An arginine on a helix of the target, an Hpt domain-containing protein from a Candidatus Aminicenantes bacterium, marks the site addressed here, beside a patch of hydrophobic side chains. The binder is a 114-residue nanobody. All structures and binding outcomes described here come from computation, and none has been measured.

Target sequence: MTQGKKSLEPEVIDLPSVLERIGGDETFLQELLKIYLEEFQSKVSELEKAVANQNFSAIQELGHSLKGSSANLSLLELQRVAYSIEMAGREANLGQSQENLKKIKEAFDRLRTYLADCNWWKSSE

Starting nanobody: QVQLQESGGGLVQAGGSLRLSCAASGSSISDDPVGWYRQAPGKQREFVAISIFLFKYYAGSVKGRFTISRDNAKNTVYLQMNSLEPEDTAVYYCNVWKDGVDYWGQGTQVTVSA

Predicted starting complex, target first:
């Protein structure tokens, strides 16, 4: 924990695990993460509308989708919060849906902050 | 929870082709990263190919010769290996990353003779 960029690393992204899976190629990882960031912004916008309209079926589906995308890239916090969103939708729990919408935005901000400090990350776009 | 079985290995002459199969049981793997890795005697396991999201990515040593593909109806992933070289000789392993857990097959031997 002596390196500042590693203070949130295990919870934000399990970087050793995802890199090993793709042969250590940070350039390819960057490409995958850029796709995730775009998809996240689109799906969170849909999630905001679903929560505002109390569309719990959509909340469940969007949570499930975000959970899968986050798991594929070892984004542990995002995966955990996305699972909570899925469950809130399944249980038709508006309070938990609203709370977890806030939490997943905060988790996303932590990912973006982490990436901004990574030497291998170029924040084009 | 997921069991993987590789098949399709064997002995082939240099320049030949083989298709490896990785059949999954227990759960669907259609939405999960699936990769191929290989290990030659006395060497560390090395990355060969991965299918993640809708992307396919290959190690430089096999790019253009190997192709990963999926048949989701059969819950199976393939590795088509063309223009095989003696340096491709190894045990080939299938891997699935599902819900935070690595699942591995037992491997299939590929031997490429000069």

Numbering is sequential along each chain and follows no antibody scheme. The arginine is target R21. At the start, binder I50 and W97 lie against it, and binder Y37 hydrogen-bonds to its backbone. The nanobody's CDR2 loop covers target I22, F28, L32, I35 and L73. Each round mutates the baseline, the best design so far.

Q: What follows from F to M at position 53, in CDR2?

A: The modelled interface improves, and this becomes the baseline. The phenylalanine rests against target S69, N72 and L73, whereas methionine keeps L73 and reaches L32 and I35. Its flexible, nonpolar chain probably benefits from trading polar neighbours for hydrophobic ones. Binder F47 also gains contact with target R21.

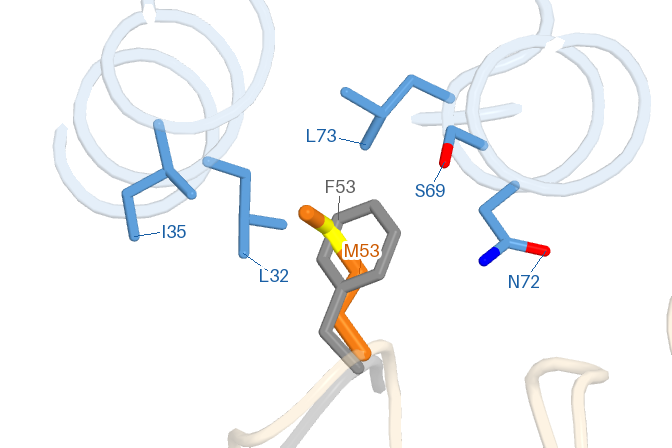
F to M at position 53, with the old side chain gray, the new one orange, and target L32, I35, S69, N72 and L73 blue. Each close-up shows one of several predicted models, with close polar atoms joined by dashes; the text counts only contacts that most of the models share.

Q: How does the design fare with K to T at position 56 and Y to N at position 57, both in CDR2?

A: It is far superior by the score, and both mutations are carried forward. Like the tyrosine, N57 hydrogen-bonds to target D25 and lies against F28, but its compact amide also bonds to the backbone of target I22. T56 grazes target F28, where the lysine has no lasting contact. A closer polar fit at 57 is plausible, though neither mutation is tested alone.

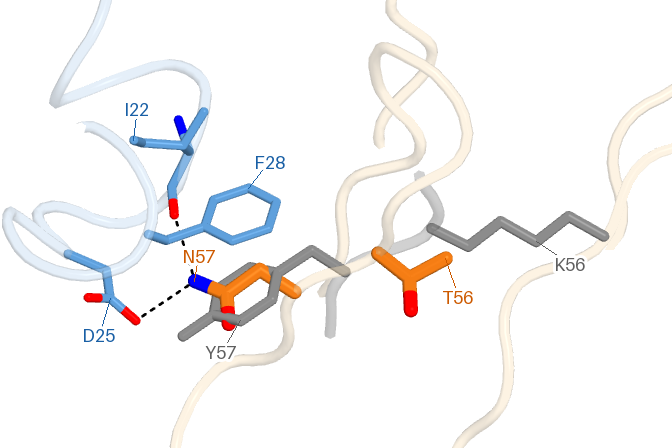
Y to N at position 57 and K to T at position 56, with target I22, D25 and F28.

Q: What does D to G at position 31, in CDR1, do?

A: The score is essentially unchanged, so the baseline stays. The aspartate only brushes target N72, while glycine hydrogen-bonds to it through the backbone. Glycine's extra flexibility may offset the value of that bond.

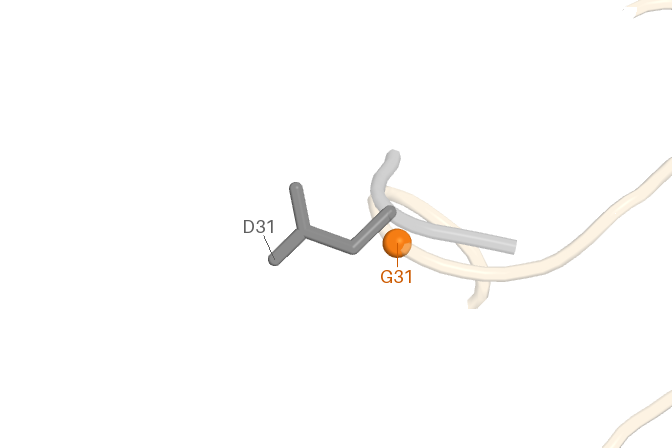
D to G at position 31, with no target residue near enough to draw.

Q: What happens with I to E at position 50, in CDR2?

A: The modelled interface deteriorates sharply, and the mutation is dropped. Isoleucine sits against target I22, but the glutamate variant cannot be placed reliably on the target. The likely cost is burying a charge against a hydrophobic side chain, even with the positive target R21 nearby.

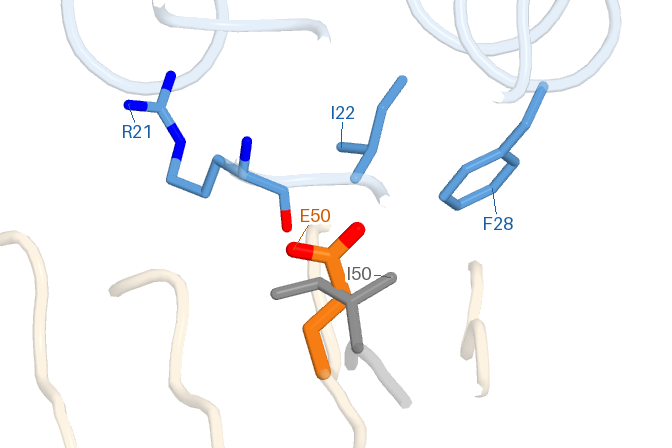
I to E at position 50, with target R21, I22 and F28.

Q: What is the effect of K to I at position 98, in CDR3?

A: The result is about level with the baseline, which is retained. Neither side chain keeps contact with the target, so exchanging a charge for a hydrocarbon here seems to matter little.

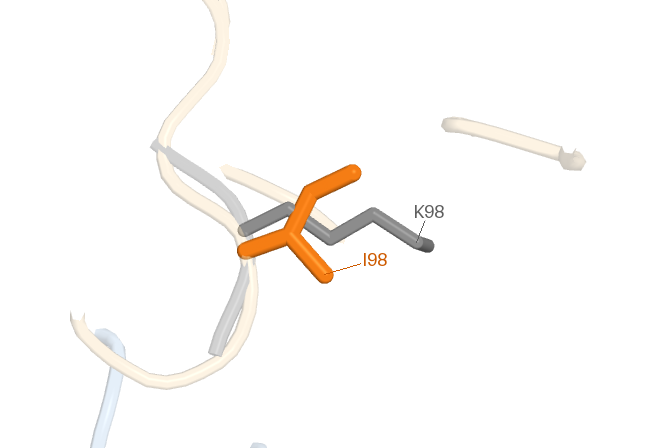
K to I at position 98, with no target residue within drawing range.

Q: What comes of I to M at position 50 together with D to E at position 99, in CDR3?

A: The pair is inferior by the score and is set aside. Methionine keeps target I22 and adds R21, while binder I52 picks up target N72. The aspartate skims target A71 and Q79, and the longer glutamate also skims K67. Methionine may fit less snugly than branched isoleucine, but either mutation could be responsible.

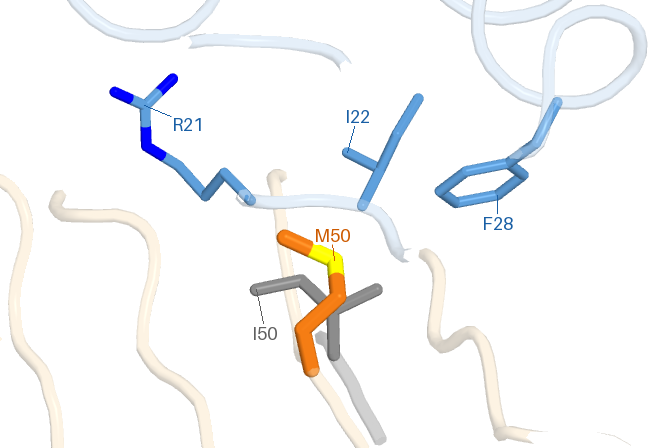
I to M at position 50, beside target R21, I22 and F28.

Q: How does a round with D to Y at position 31 and I to F at position 52, in CDR2, turn out?

A: The modelled interface deteriorates, and neither mutation is kept. I52 meets target F28 and L32, and phenylalanine extends to I22, N72 and L73 as well. Y31 replaces a faint touch on target N72 with a backbone hydrogen bond. Nearby, binder D102 gains a salt bridge with target R21, but binder P33 loses R21 and binder F55 loses target L32. The added rings may disturb their neighbours, though the contacts single out no cause.

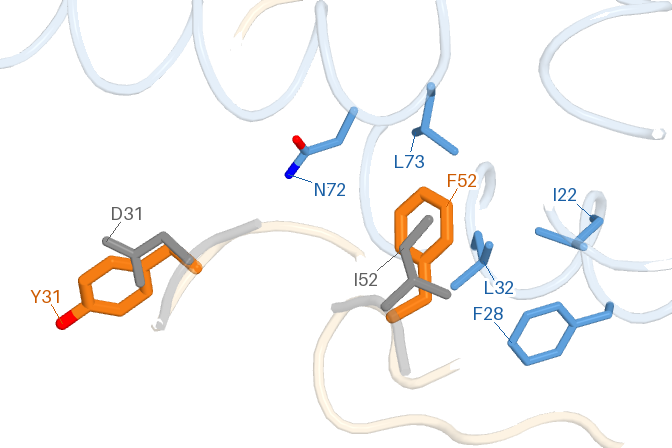
I to F at position 52 and D to Y at position 31, with target I22, F28, L32, N72 and L73.

Q: What about D to N at position 31 with I to R at position 50?

A: By the score this variant is far inferior, and the baseline stands. In the baseline, I50 leans on target I22 and D31 grazes target N72, but the variant yields no dependable binding geometry to compare. Since glutamate alone at 50 has a similar effect, a charge in this hydrophobic spot is the likelier cause, although N31 is not tested separately.

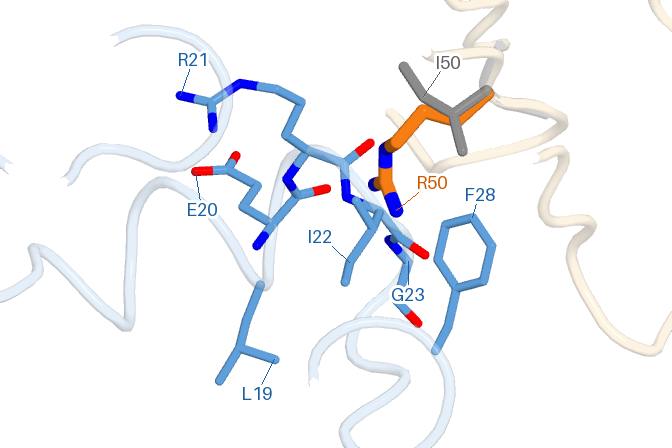
I to R at position 50, laid onto the earlier design's pose, with target L19, E20, R21, I22, G23 and F28.

Q: What results from S to D at position 28, in CDR1?

A: The modelled interface holds steady, and serine stays. Neither residue engages the target consistently, so the new charge presumably remains in solvent.

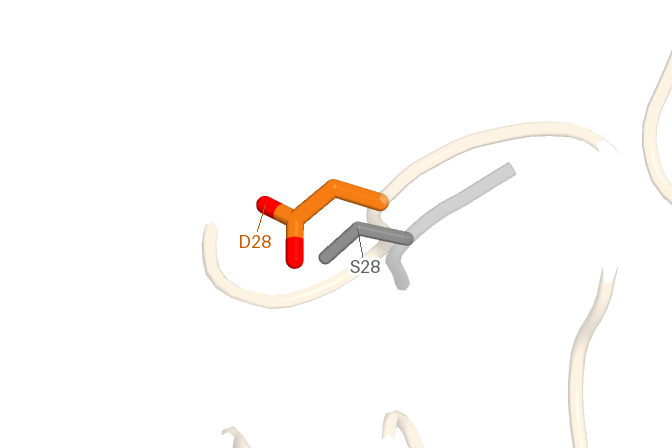
S to D at position 28, with no target residue close enough to show.

Q: How does N to H at position 57 compare with the baseline?

A: The two are about equal by the score, and asparagine remains. Histidine keeps the hydrogen bond to target D25 and the contact with F28, and it presses against D25, but it loses the bond to the I22 backbone. Target R21 meets binder I50 in place of P33. The backbone bond therefore looks dispensable, and it may not explain the earlier large gain.

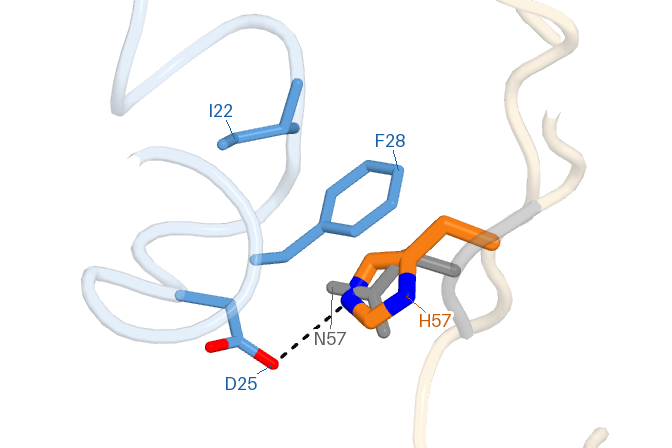
N to H at position 57, with target I22, D25 and F28.

Q: What follows from V to A at position 34 in CDR1, F to L at position 55 in CDR2, and W to L at position 97 in CDR3?

A: The combination is superior by the score, and all three enter the baseline. Position 34 has no stable target contact before or after. L55 covers target F28, L32 and I35, just as phenylalanine does. L97 gives up tryptophan's hydrogen bond to the target A71 backbone, keeps R21 and adds N72. Target R21 loses binder P33 but gains binder I50 and a salt bridge with binder D102. Smaller side chains may let the arginine settle in, but no single mutation can take the credit.

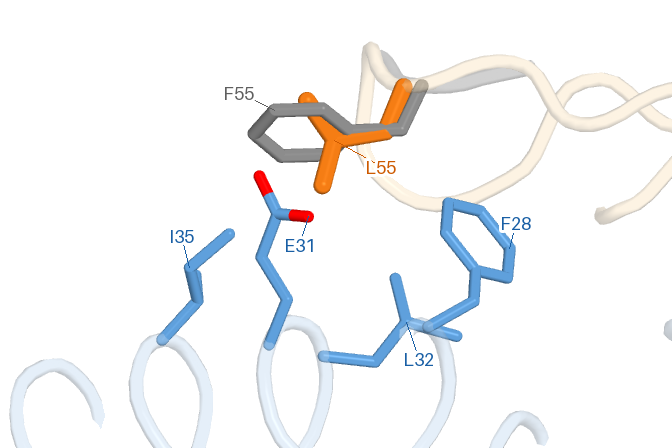
F to L at position 55, with target F28, E31, L32 and I35.

Q: What happens with P to L at position 33, in CDR1, and L to I at position 55?

A: The modelled interface deteriorates greatly, so both are discarded. Proline rests on target N72, whereas L33 lies against R21 and bonds to N72 through its backbone. I55 keeps leucine's partners and adds target E31. Among other shifts, binder D99 gains a salt bridge with target K67, binder F47 loses target R21, and binder N57 loses its bond to target I22. Losing proline's rigidity or moving the branch point at 55 could distort the loops.

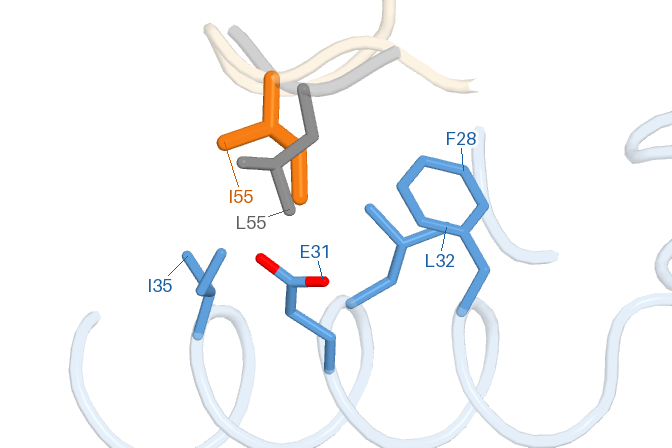
L to I at position 55, with target F28, E31, L32 and I35.

Q: How does the design fare with I to L at position 50 and L to M at position 97?

A: It comes out inferior by the score, leaving the baseline in place. Position 50 still meets target R21 and I22, and position 97 still meets target R21 and N72. However, R21 loses its contact with binder F47 and its salt bridge with binder D102. Even conservative changes of shape may unsettle the arginine's surroundings.

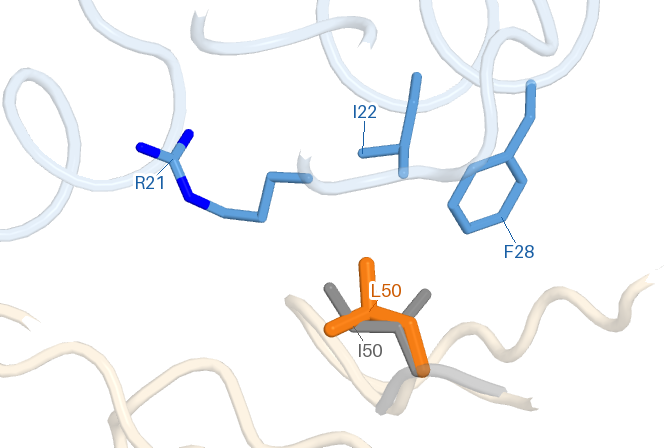
I to L at position 50, with target R21, I22 and F28.

Q: What is the effect of M to F at position 53, L to F at position 55 and N to Y at position 57?

A: Restoring these starting aromatics makes the modelled interface deteriorate, and they are not kept. F53 retains target L32 and L73 but exchanges I35 and Y36 for the polar S69 and N72. F55 has the same partners as leucine. Y57 keeps target D25 and F28 but lacks the bond to I22. Binder R45 regains a salt bridge with target E20, without rescuing the result. This agrees with the first round's preference for methionine, though the mutations are not separated here.

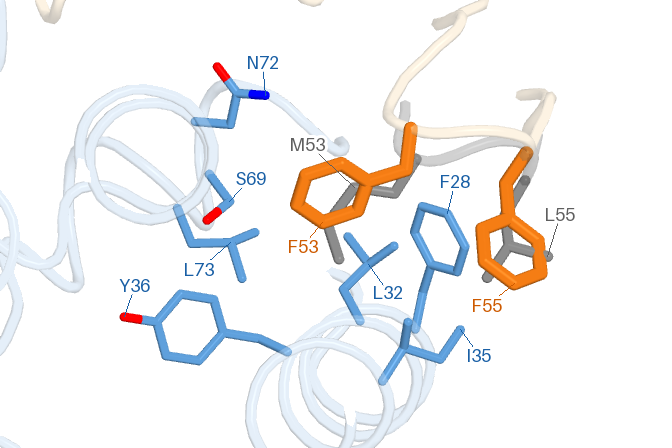
M to F at position 53 and L to F at position 55, with target F28, L32, I35, Y36, S69, N72 and L73.

Q: What comes of L to I at position 97 with D to N at position 99?

A: This pair is inferior by the score, and the baseline is unchanged. I97 holds target R21 but loses N72, while N99 brushes target K67, A71 and Q79 as the aspartate does. Binder F47 and D102 again lose their hold on target R21. Branching nearer the backbone at 97 or removing the charge at 99 could account for the result.

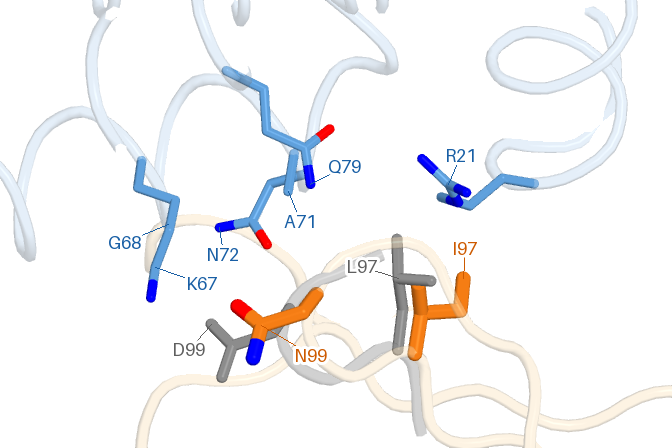
L to I at position 97 and D to N at position 99, with target R21, K67, G68, A71, N72 and Q79.

Q: What does I to W at position 52 do?

A: The score hardly moves, and isoleucine stays. Tryptophan keeps target L32, leaves F28 and reaches R21, I22, N72 and L73. Some neighbours gain contacts, but binder F47, M53 and L55 lose target R21, L73 and L32, respectively. The large ring seems to take over surface that the binder already covers.

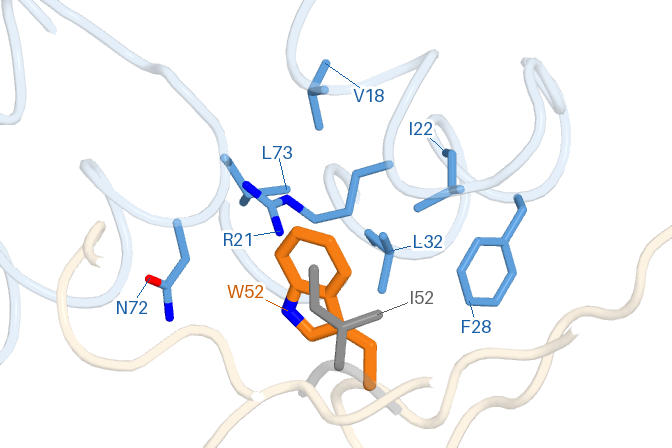
I to W at position 52, with target V18, R21, I22, F28, L32, N72 and L73.

The best design overall carries A34, M53, L55, T56, N57 and L97. It is far superior to the start by the score, and its interface is predicted with confidence.

Final nanobody: QVQLQESGGGLVQAGGSLRLSCAASGSSISDDPAGWYRQAPGKQREFVAISIMLLTNYAGSVKGRFTISRDNAKNTVYLQMNSLEPEDTAVYYCNVLKDGVDYWGQGTQVTVSA

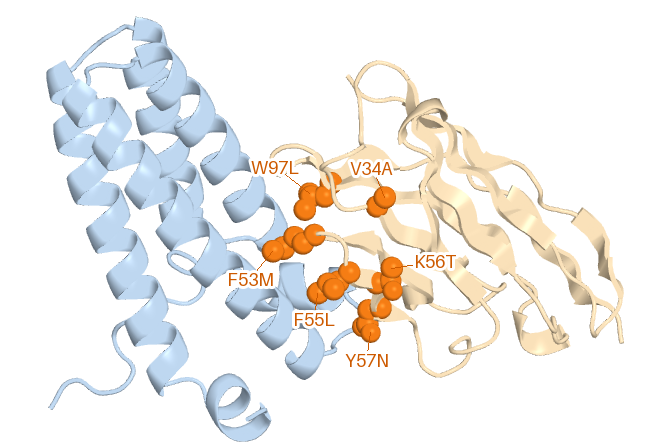
The whole final complex, with the target pale blue, the binder pale orange, and side chains that differ from the start as orange spheres.

The predictions favor a binder that surrounds target R21 and I22. Binder F47 and I50 lie against both, L97 spans target R21 and N72, Y37 bonds to the arginine's backbone, and D102 pairs with its charge. Isoleucine at 50 and leucine at 97 are the best-supported choices, though their close analogues are tried only alongside other mutations.

Over target F28, L32, I35, Y36 and L73, the predictions favor medium-sized nonpolar side chains in binder I52, M53 and L55, with the clearest evidence for methionine. At binder position 57, a polar residue that bonds to target D25 suits the site, with asparagine and histidine about equal. Binder P33 is worth keeping against target N72.

The main things to avoid, by these predictions, are a charge at binder position 50 and the pairing of L33 with I55. Extra bulk at 52 brings no computed benefit, nor do the single mutations at 28, 31 and 98. This target appears to reward side chains that fit together more than it rewards added contacts.